# Reading a minibinder interface on CheX, one replacement at a time

The surface covered by this binder was a stretch of β-sheet and its neighbouring loops on CheX, a chemotaxis protein from Acetoanaerobium. It offered exposed strand edges and a patch of nonpolar side chains, with charged residues around the rim. The binder was a 92-residue miniprotein.

Target sequence: MEQNNLSQSVSLAVNDVMSTILGVDVSDNLKILDGDIKEKKISGVMLLLGDKKKLATISMSYNTAQNIVSYMTGLDFNDISNEEIYDGAAELVNMVLGRAKVFLVNTEDYFEITPPFTVIGDDHKFIIKTRLNEYNKVFILDDIELFISIFFID

Starting binder: MDTIELEIEAIKGNSTSIVEVDIDIDSKKDDDGRYSGKIKMRFRLDEYVNGVLVKRGPLTRKYDIDPDRDELDEEVDDLKDDDDLEVRVARN

This is the structural model for those sequences.
Amino acid sequence: MEQNNLSQSVSLAVNDVMSTILGVDVSDNLKILDGDIKEKKISGVMLLLGDKKKLATISMSYNTAQNIVSYMTGLDFNDISNEEIYDGAAELVNMVLGRAKVFLVNTEDYFEITPPFTVIGDDHKFIIKTRLNEYNKVFILDDIELFISIFFID
Amino acid sequence: MDTIELEIEAIKGNSTSIVEVDIDIDSKKDDDGRYSGKIKMRFRLDEYVNGVLVKRGPLTRKYDIDPDRDELDEEVDDLKDDDDLEVRVARN
Repeated sequence: MEQNNLSQSVSLAVNDVMSTILGVDVSDNLKILDGDIKEKKISGVMLLLGDKKKLATISMSYNTAQNIVSYMTGLDFNDISNEEIYDGAAELVNMVLGRAKVFLVNTEDYFEITPPFTVIGDDHKFIIKTRLNEYNKVFILDDIELFISIFFID
Repeated sequence: MDTIELEIEAIKGNSTSIVEVDIDIDSKKDDDGRYSGKIKMRFRLDEYVNGVLVKRGPLTRKYDIDPDRDELDEEVDDLKDDDDLEVRVARN
């Protein structure tokens, strides 16, 4: 059996997590692209512990965060509080990275997850001076857009 | 010990908000291939208007990674910048 690399594992994880959240298989509709998203208002940030340390971010617009939280909670789009948005963004990071690590068991890319934090601010940017390289992908499902970055540290 | 220096920057007009995050990691791999140890994250929010520091706010988060994996020791703080940037520390 071939083992997944980091990029494949993240893509599989996003597919699984979004299918769980939406309650339908999203495989045929999930697009994975290079590039960036236009609006970053909300990011979940997680330190990953492995042979190399990694910092993972999942960034989205406020509207994307509202949609995702609406699916997670069953609440109407307009009834979602900022607190629910913040908690939902952190939970999304937990779900995606927690799932990705499962695909990486027994590989050199395996990692443990740690508690995330959430950043809220228009068009915020992450600047890491000690990074070696990075993974970046945009995931698009209808009007849901996620920008996922993993910075390799050490 | 490993150290990560992260900056989170948001610019709006002549205002720049910067959260500096220093992450100190003192961890080791056990016989089962699992990581344990201590992680300290120090957050500081600074705001500049026209290049001049106008606000400086401290925030600290500390936790240990328990070898048993069932518990994490942590201090949980929130940091808010009512102008442009807010950091919300998730609770476990």

All structures and binding effects described here were computed, and none was measured.

In the starting model, binder E7 and E9 formed backbone hydrogen bonds with target I127 and K125. On another strand, binder E86, R88 and A90 did the same with target I120, T118 and P116. Binder side chains also lay against target L47, L49, L55, P115, F117, V119 and F126. A script chose the replacements, and each candidate was compared with the baseline, meaning the best design up to that point.

## I8Y

Modeling suggested that, with I8Y, the binder lost much of its affinity for the target. Binder I8, on the first strand, had rested against target V119, H124 and F126, whereas the tyrosine version could not be placed reliably. A long, rigid ring was probably too much for a space fitted to isoleucine.

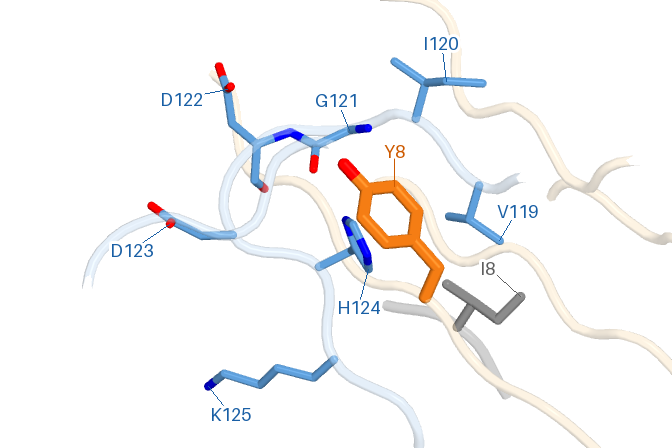
I8Y overlaid on the earlier design's pose near target V119, H124 and K125, with the old side chain gray, the new one orange and target residues blue. Throughout, dashed lines are the polar contacts of just the one model drawn; the text goes by what most predictions agree on, which may be fewer bonds.

## D84G

My guess from the model was that D84G left binding about unchanged. The aspartate, in a binder loop, only grazed target I120, G121 and D122, and glycine still grazed I120 and G121, so there was apparently little to lose. Binder E7 gained a salt bridge to target K129, but the starting design remained the baseline.

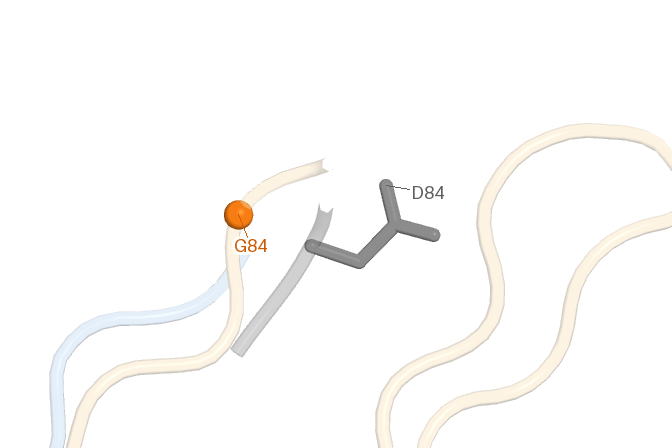
D84G, with no target residue close enough to be drawn.

## R88G

With R88G, predicted binding went down. The arginine had formed a salt bridge with target E83, leaned on target Y86 and paired its backbone with target T118. Glycine kept only a faint touch on T118, and neighbouring binder A90 lost its hold on target P116. Removing the side chain and making the backbone more flexible plausibly loosened this stretch of strand.

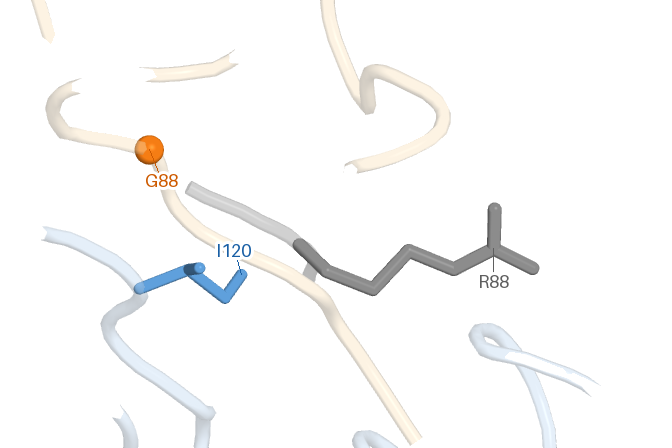
R88G near target I120, with the old binder overlaid on the new pose.

## I23R

When I23R was applied, the modelled association with the target weakened sharply. Binder I23, on the second strand, had only brushed target L47 and L55, yet arginine there left no trustworthy binding arrangement. I suspect that a long, charged side chain had nowhere to go between nonpolar surfaces, though it might also have disturbed the binder's own fold.

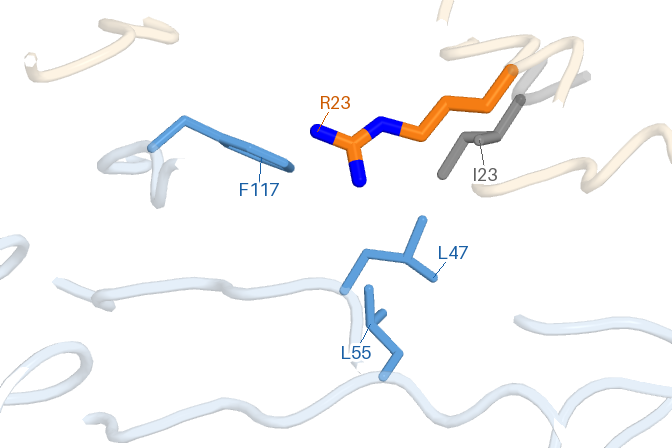
I23R beside target L47, L55 and F117.

## I8D

Modeling indicated a large loss of affinity with I8D. As with tyrosine, no dependable complex emerged to replace the one in which isoleucine met target V119, H124 and F126. Aspartate is small, so bulk could not be the explanation here, and burying a charge was the likelier problem. Together, the two replacements suggested that this site selected for both shape and nonpolar character.

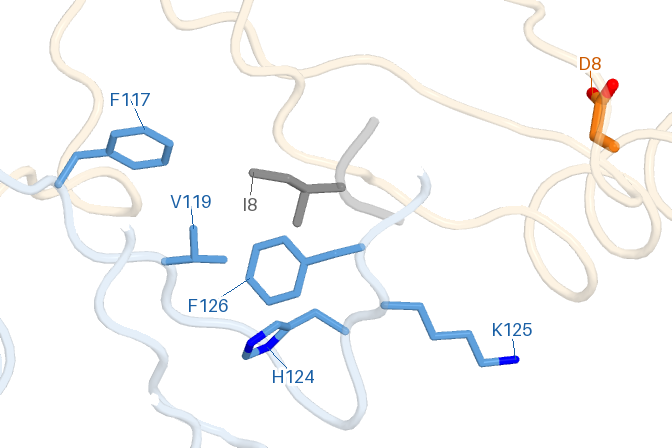
I8D overlaid on the earlier design's pose, near target F117, V119, H124, K125 and F126.

## F43I

My reading of the prediction was that F43I weakened binding. Binder F43, on the third strand, had sat against target F117, while isoleucine made no lasting contact with the target. Being nonpolar was evidently not enough, perhaps because the shorter, branched side chain lacked the ring's reach.

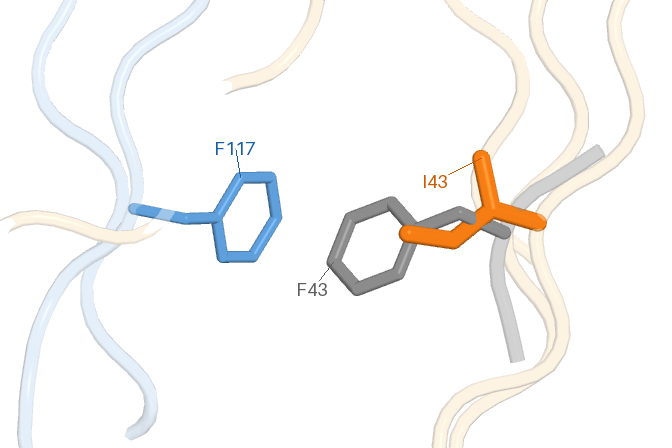
F43I next to target F117.

## F43Y

For F43Y, computed binding also fell. Tyrosine kept the ring but still lost the contact with target F117. Binder L72 came off target P115 and binder E86 came off target I120, although binder K12 gained a salt bridge to target D122. The added hydroxyl may have fitted poorly and shifted the binder, which pointed to a need for phenylalanine's particular shape and unadorned ring.

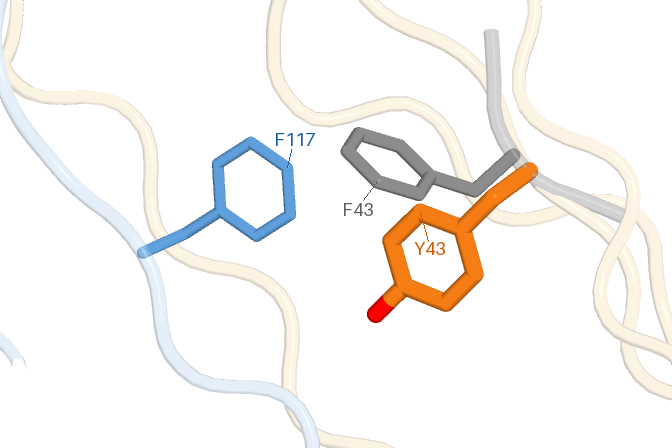
F43Y next to target F117.

## S27I

With S27I in place, binding was expected to persist much as before. Serine, on the binder's second strand, had hardly reached target K53, whereas isoleucine settled against target L49. However, binder Y35 lost its hydrogen bonds to target D51 and its packing on target G50. The gain and losses may have cancelled, and the replacement was not kept.

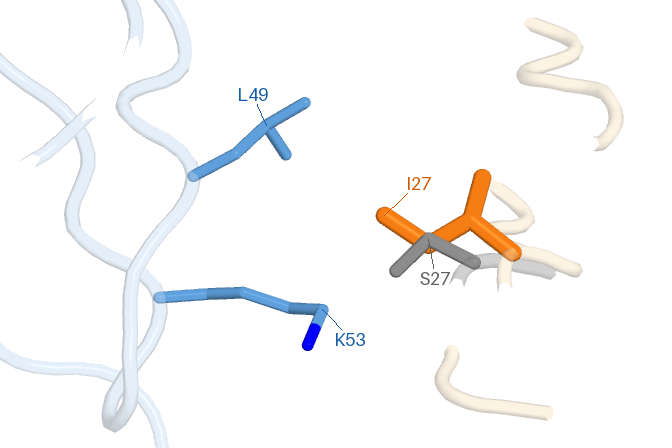
S27I near target L49 and K53.

## L85R

Modeling suggested that L85R cost the binder affinity. This loop leucine had lightly touched target V119, I120, G121 and H124. Arginine found no stable partner, and binder A90 lost its packing on target P116. As at binder position 23, a lightly engaged nonpolar residue seemed to be a poor place for a long, charged one.

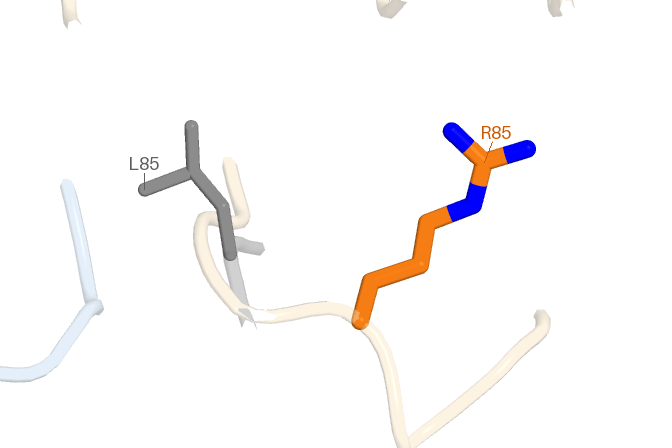
L85R, with the old binder overlaid on the new pose and no target residue close enough to be drawn.

## E86K

My guess was that E86K left predicted binding about level. Lysine kept both the backbone hydrogen bond and the packing that glutamate had made with target I120. Neither interaction requires a particular charge, which probably explained the tolerance. Nearby, binder R88 switched its salt bridge from target E83 to target D87, and binder A90 let go of target P116. The baseline did not change.

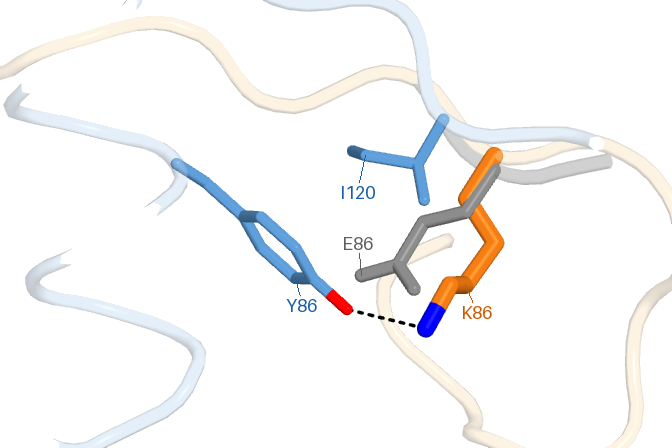
Binder E86K near target Y86 and I120.

## Y63L

With Y63L, modelled binding stayed roughly where it was. The tyrosine, on the binder's fifth strand, had lain against target P115, and leucine made no consistent target contact. That interaction therefore looked dispensable in this design, but leucine brought no advantage and was not retained.

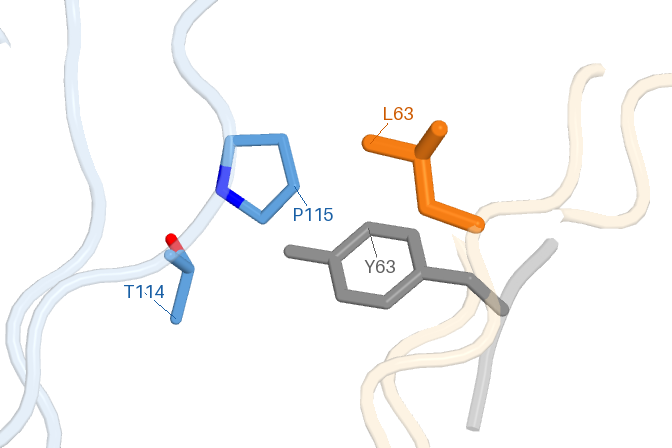
Y63L near target T114 and P115.

## Y63T/V87M

When Y63T/V87M was applied, predicted binding weakened. Threonine lost the contact with target P115, while methionine at binder position 87 still met target F117, as valine had. Since Y63L had shed the same P115 contact harmlessly, that loss alone was an unlikely explanation. Threonine itself or the longer methionine could have been responsible, and the pair did not separate them.

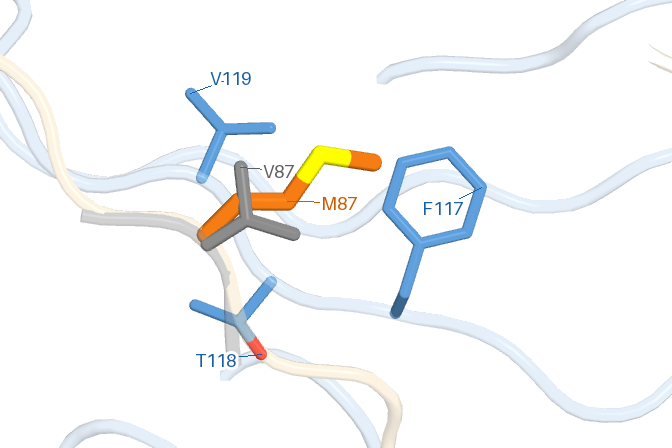
V87M beside target F117, T118 and V119.

## L6F

Modeling suggested that the binder retained about the same affinity with L6F. Leucine, on the first strand, had nestled against target L55, F126 and I128. Phenylalanine kept L55 and I128 but not F126, and binder E9 and I39 lost their packing on target I127 and L47, respectively. The site seemed to accept a larger nonpolar residue without rewarding it, so leucine stayed.

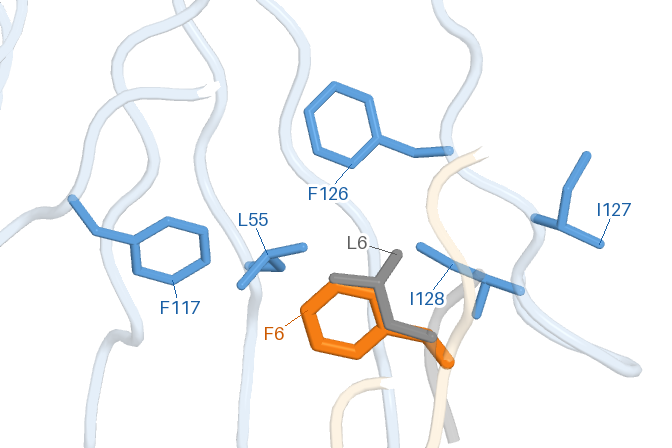
L6F among target L55, F117, F126, I127 and I128.

## A10Q/L72F

My reading was that A10Q/L72F strengthened predicted binding. At binder position 10, alanine's contact with target H124 gave way to a glutamine hydrogen bond with the backbone of target D122. In a binder loop, L72 had touched only target P115, whereas phenylalanine spread across target I113, T114, P115 and P116. Aromatic rings often stack well on proline, which may have suited this segment.

Elsewhere, binder D84 gained a salt bridge to target K41 while also coming close to the similarly charged target D122. Binder R88 lost its bridge to target E83, and binder A90 released target P116. Neither replacement was tried alone, so the credit belonged to the pair, which became the new baseline.

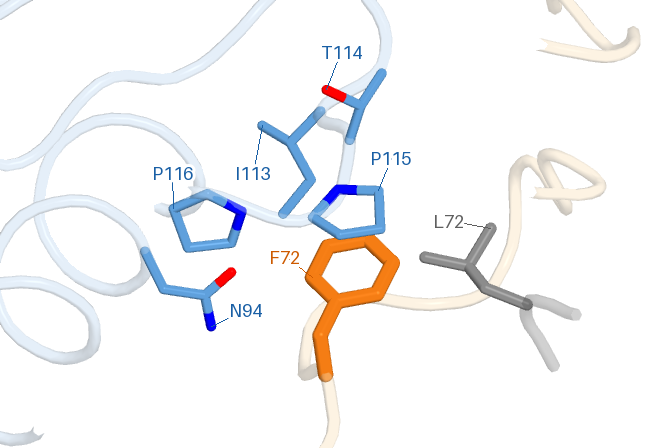
L72F near target N94, I113, T114, P115 and P116, with the old binder overlaid on the new pose.

## I39V

With I39V, computed binding went up again. Isoleucine, on the binder's third strand, had touched target L47, L49 and T114, while valine touched only L47. Binder R88 also regained its salt bridge to target E83. The local contacts did not explain the gain, though a slightly smaller side chain might have let the surfaces seat better. I39V joined A10Q/L72F in the baseline.

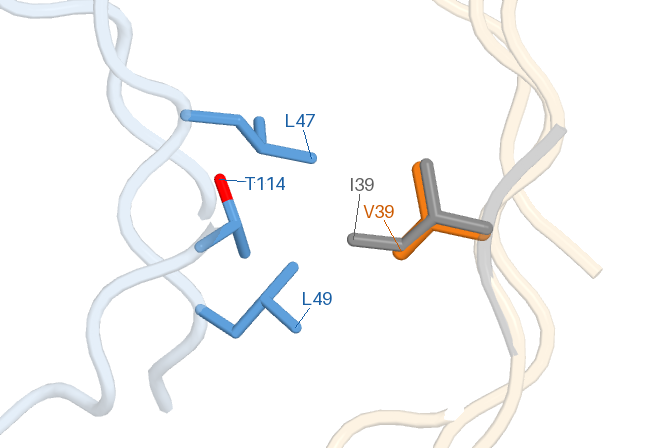
I39V beside target L47, L49 and T114.

## E74T

Once E74T was applied, the expected binding weakened. Neither glutamate nor threonine at this binder loop position held a persistent contact with the target, so the interface offered no direct explanation. A change in the shape of the loop that carried binder F72 was one possibility. Glutamate was kept.

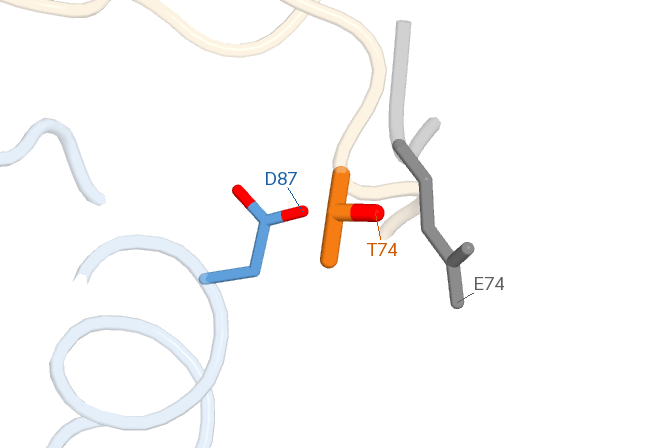
E74T near target D87.

## Y63M/D84I

Modeling suggested that, with Y63M/D84I, the binder lost a great deal of affinity. Methionine gave up the tyrosine's contact with target P115, which binder I65 then touched. Isoleucine at binder position 84 lost the salt bridge to target K41 and only skimmed target I120 and G121. Binder I25 also slipped off target L49, and binder R34 lost a hydrogen bond to target Y110.

Different replacements at both positions had been tolerated singly, but that was before D84 engaged K41. Losing that bridge may have mattered, although neither replacement could be blamed individually.

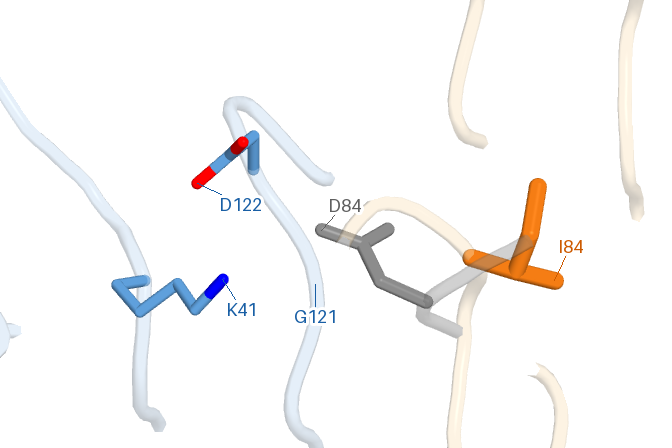
D84I near target K41, G121 and D122.

## The resulting design

The best design overall carried A10Q/I39V/L72F. It was predicted to bind far better than the starting design, and its interface was modelled with confidence.

Final binder: MDTIELEIEQIKGNSTSIVEVDIDIDSKKDDDGRYSGKVKMRFRLDEYVNGVLVKRGPLTRKYDIDPDRDEFDEEVDDLKDDDDLEVRVARN

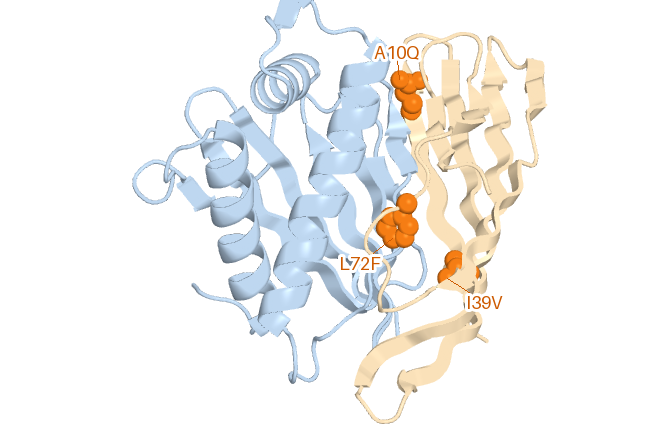
The final complex, with the target pale blue, the binder pale orange and the side chains that differ from the start shown as orange spheres.

## What this target wanted from a binder

The predictions favored a binder that paired its backbone with the target's strand edges, at K125 and I127 and at T118 and I120, and filled the adjoining nonpolar surface precisely. The clearest preferences were for isoleucine at binder position 8, against target V119 and F126, and phenylalanine at position 43, against target F117. Valine was preferred to isoleucine at position 39, beside target L47, while position 6 accepted leucine or phenylalanine.

Around that core, the models favored binder F72 across the target's proline segment together with binder Q10 reaching the backbone of target D122. They also favored keeping binder R88 by target E83, binder E74 for unclear reasons and, less certainly, binder D84 by target K41. Binder position 86 took either charge.

The changes to avoid, by these predictions, were a charge or a bulky ring at binder position 8, isoleucine or tyrosine at 43, glycine at 88, and arginine at 23 or 85. Both paired replacements involving position 63 also fared poorly. Fit appeared to matter more than the sheer extent of contact, since a new contact at position 27 brought no predicted gain and a smaller side chain at 39 did.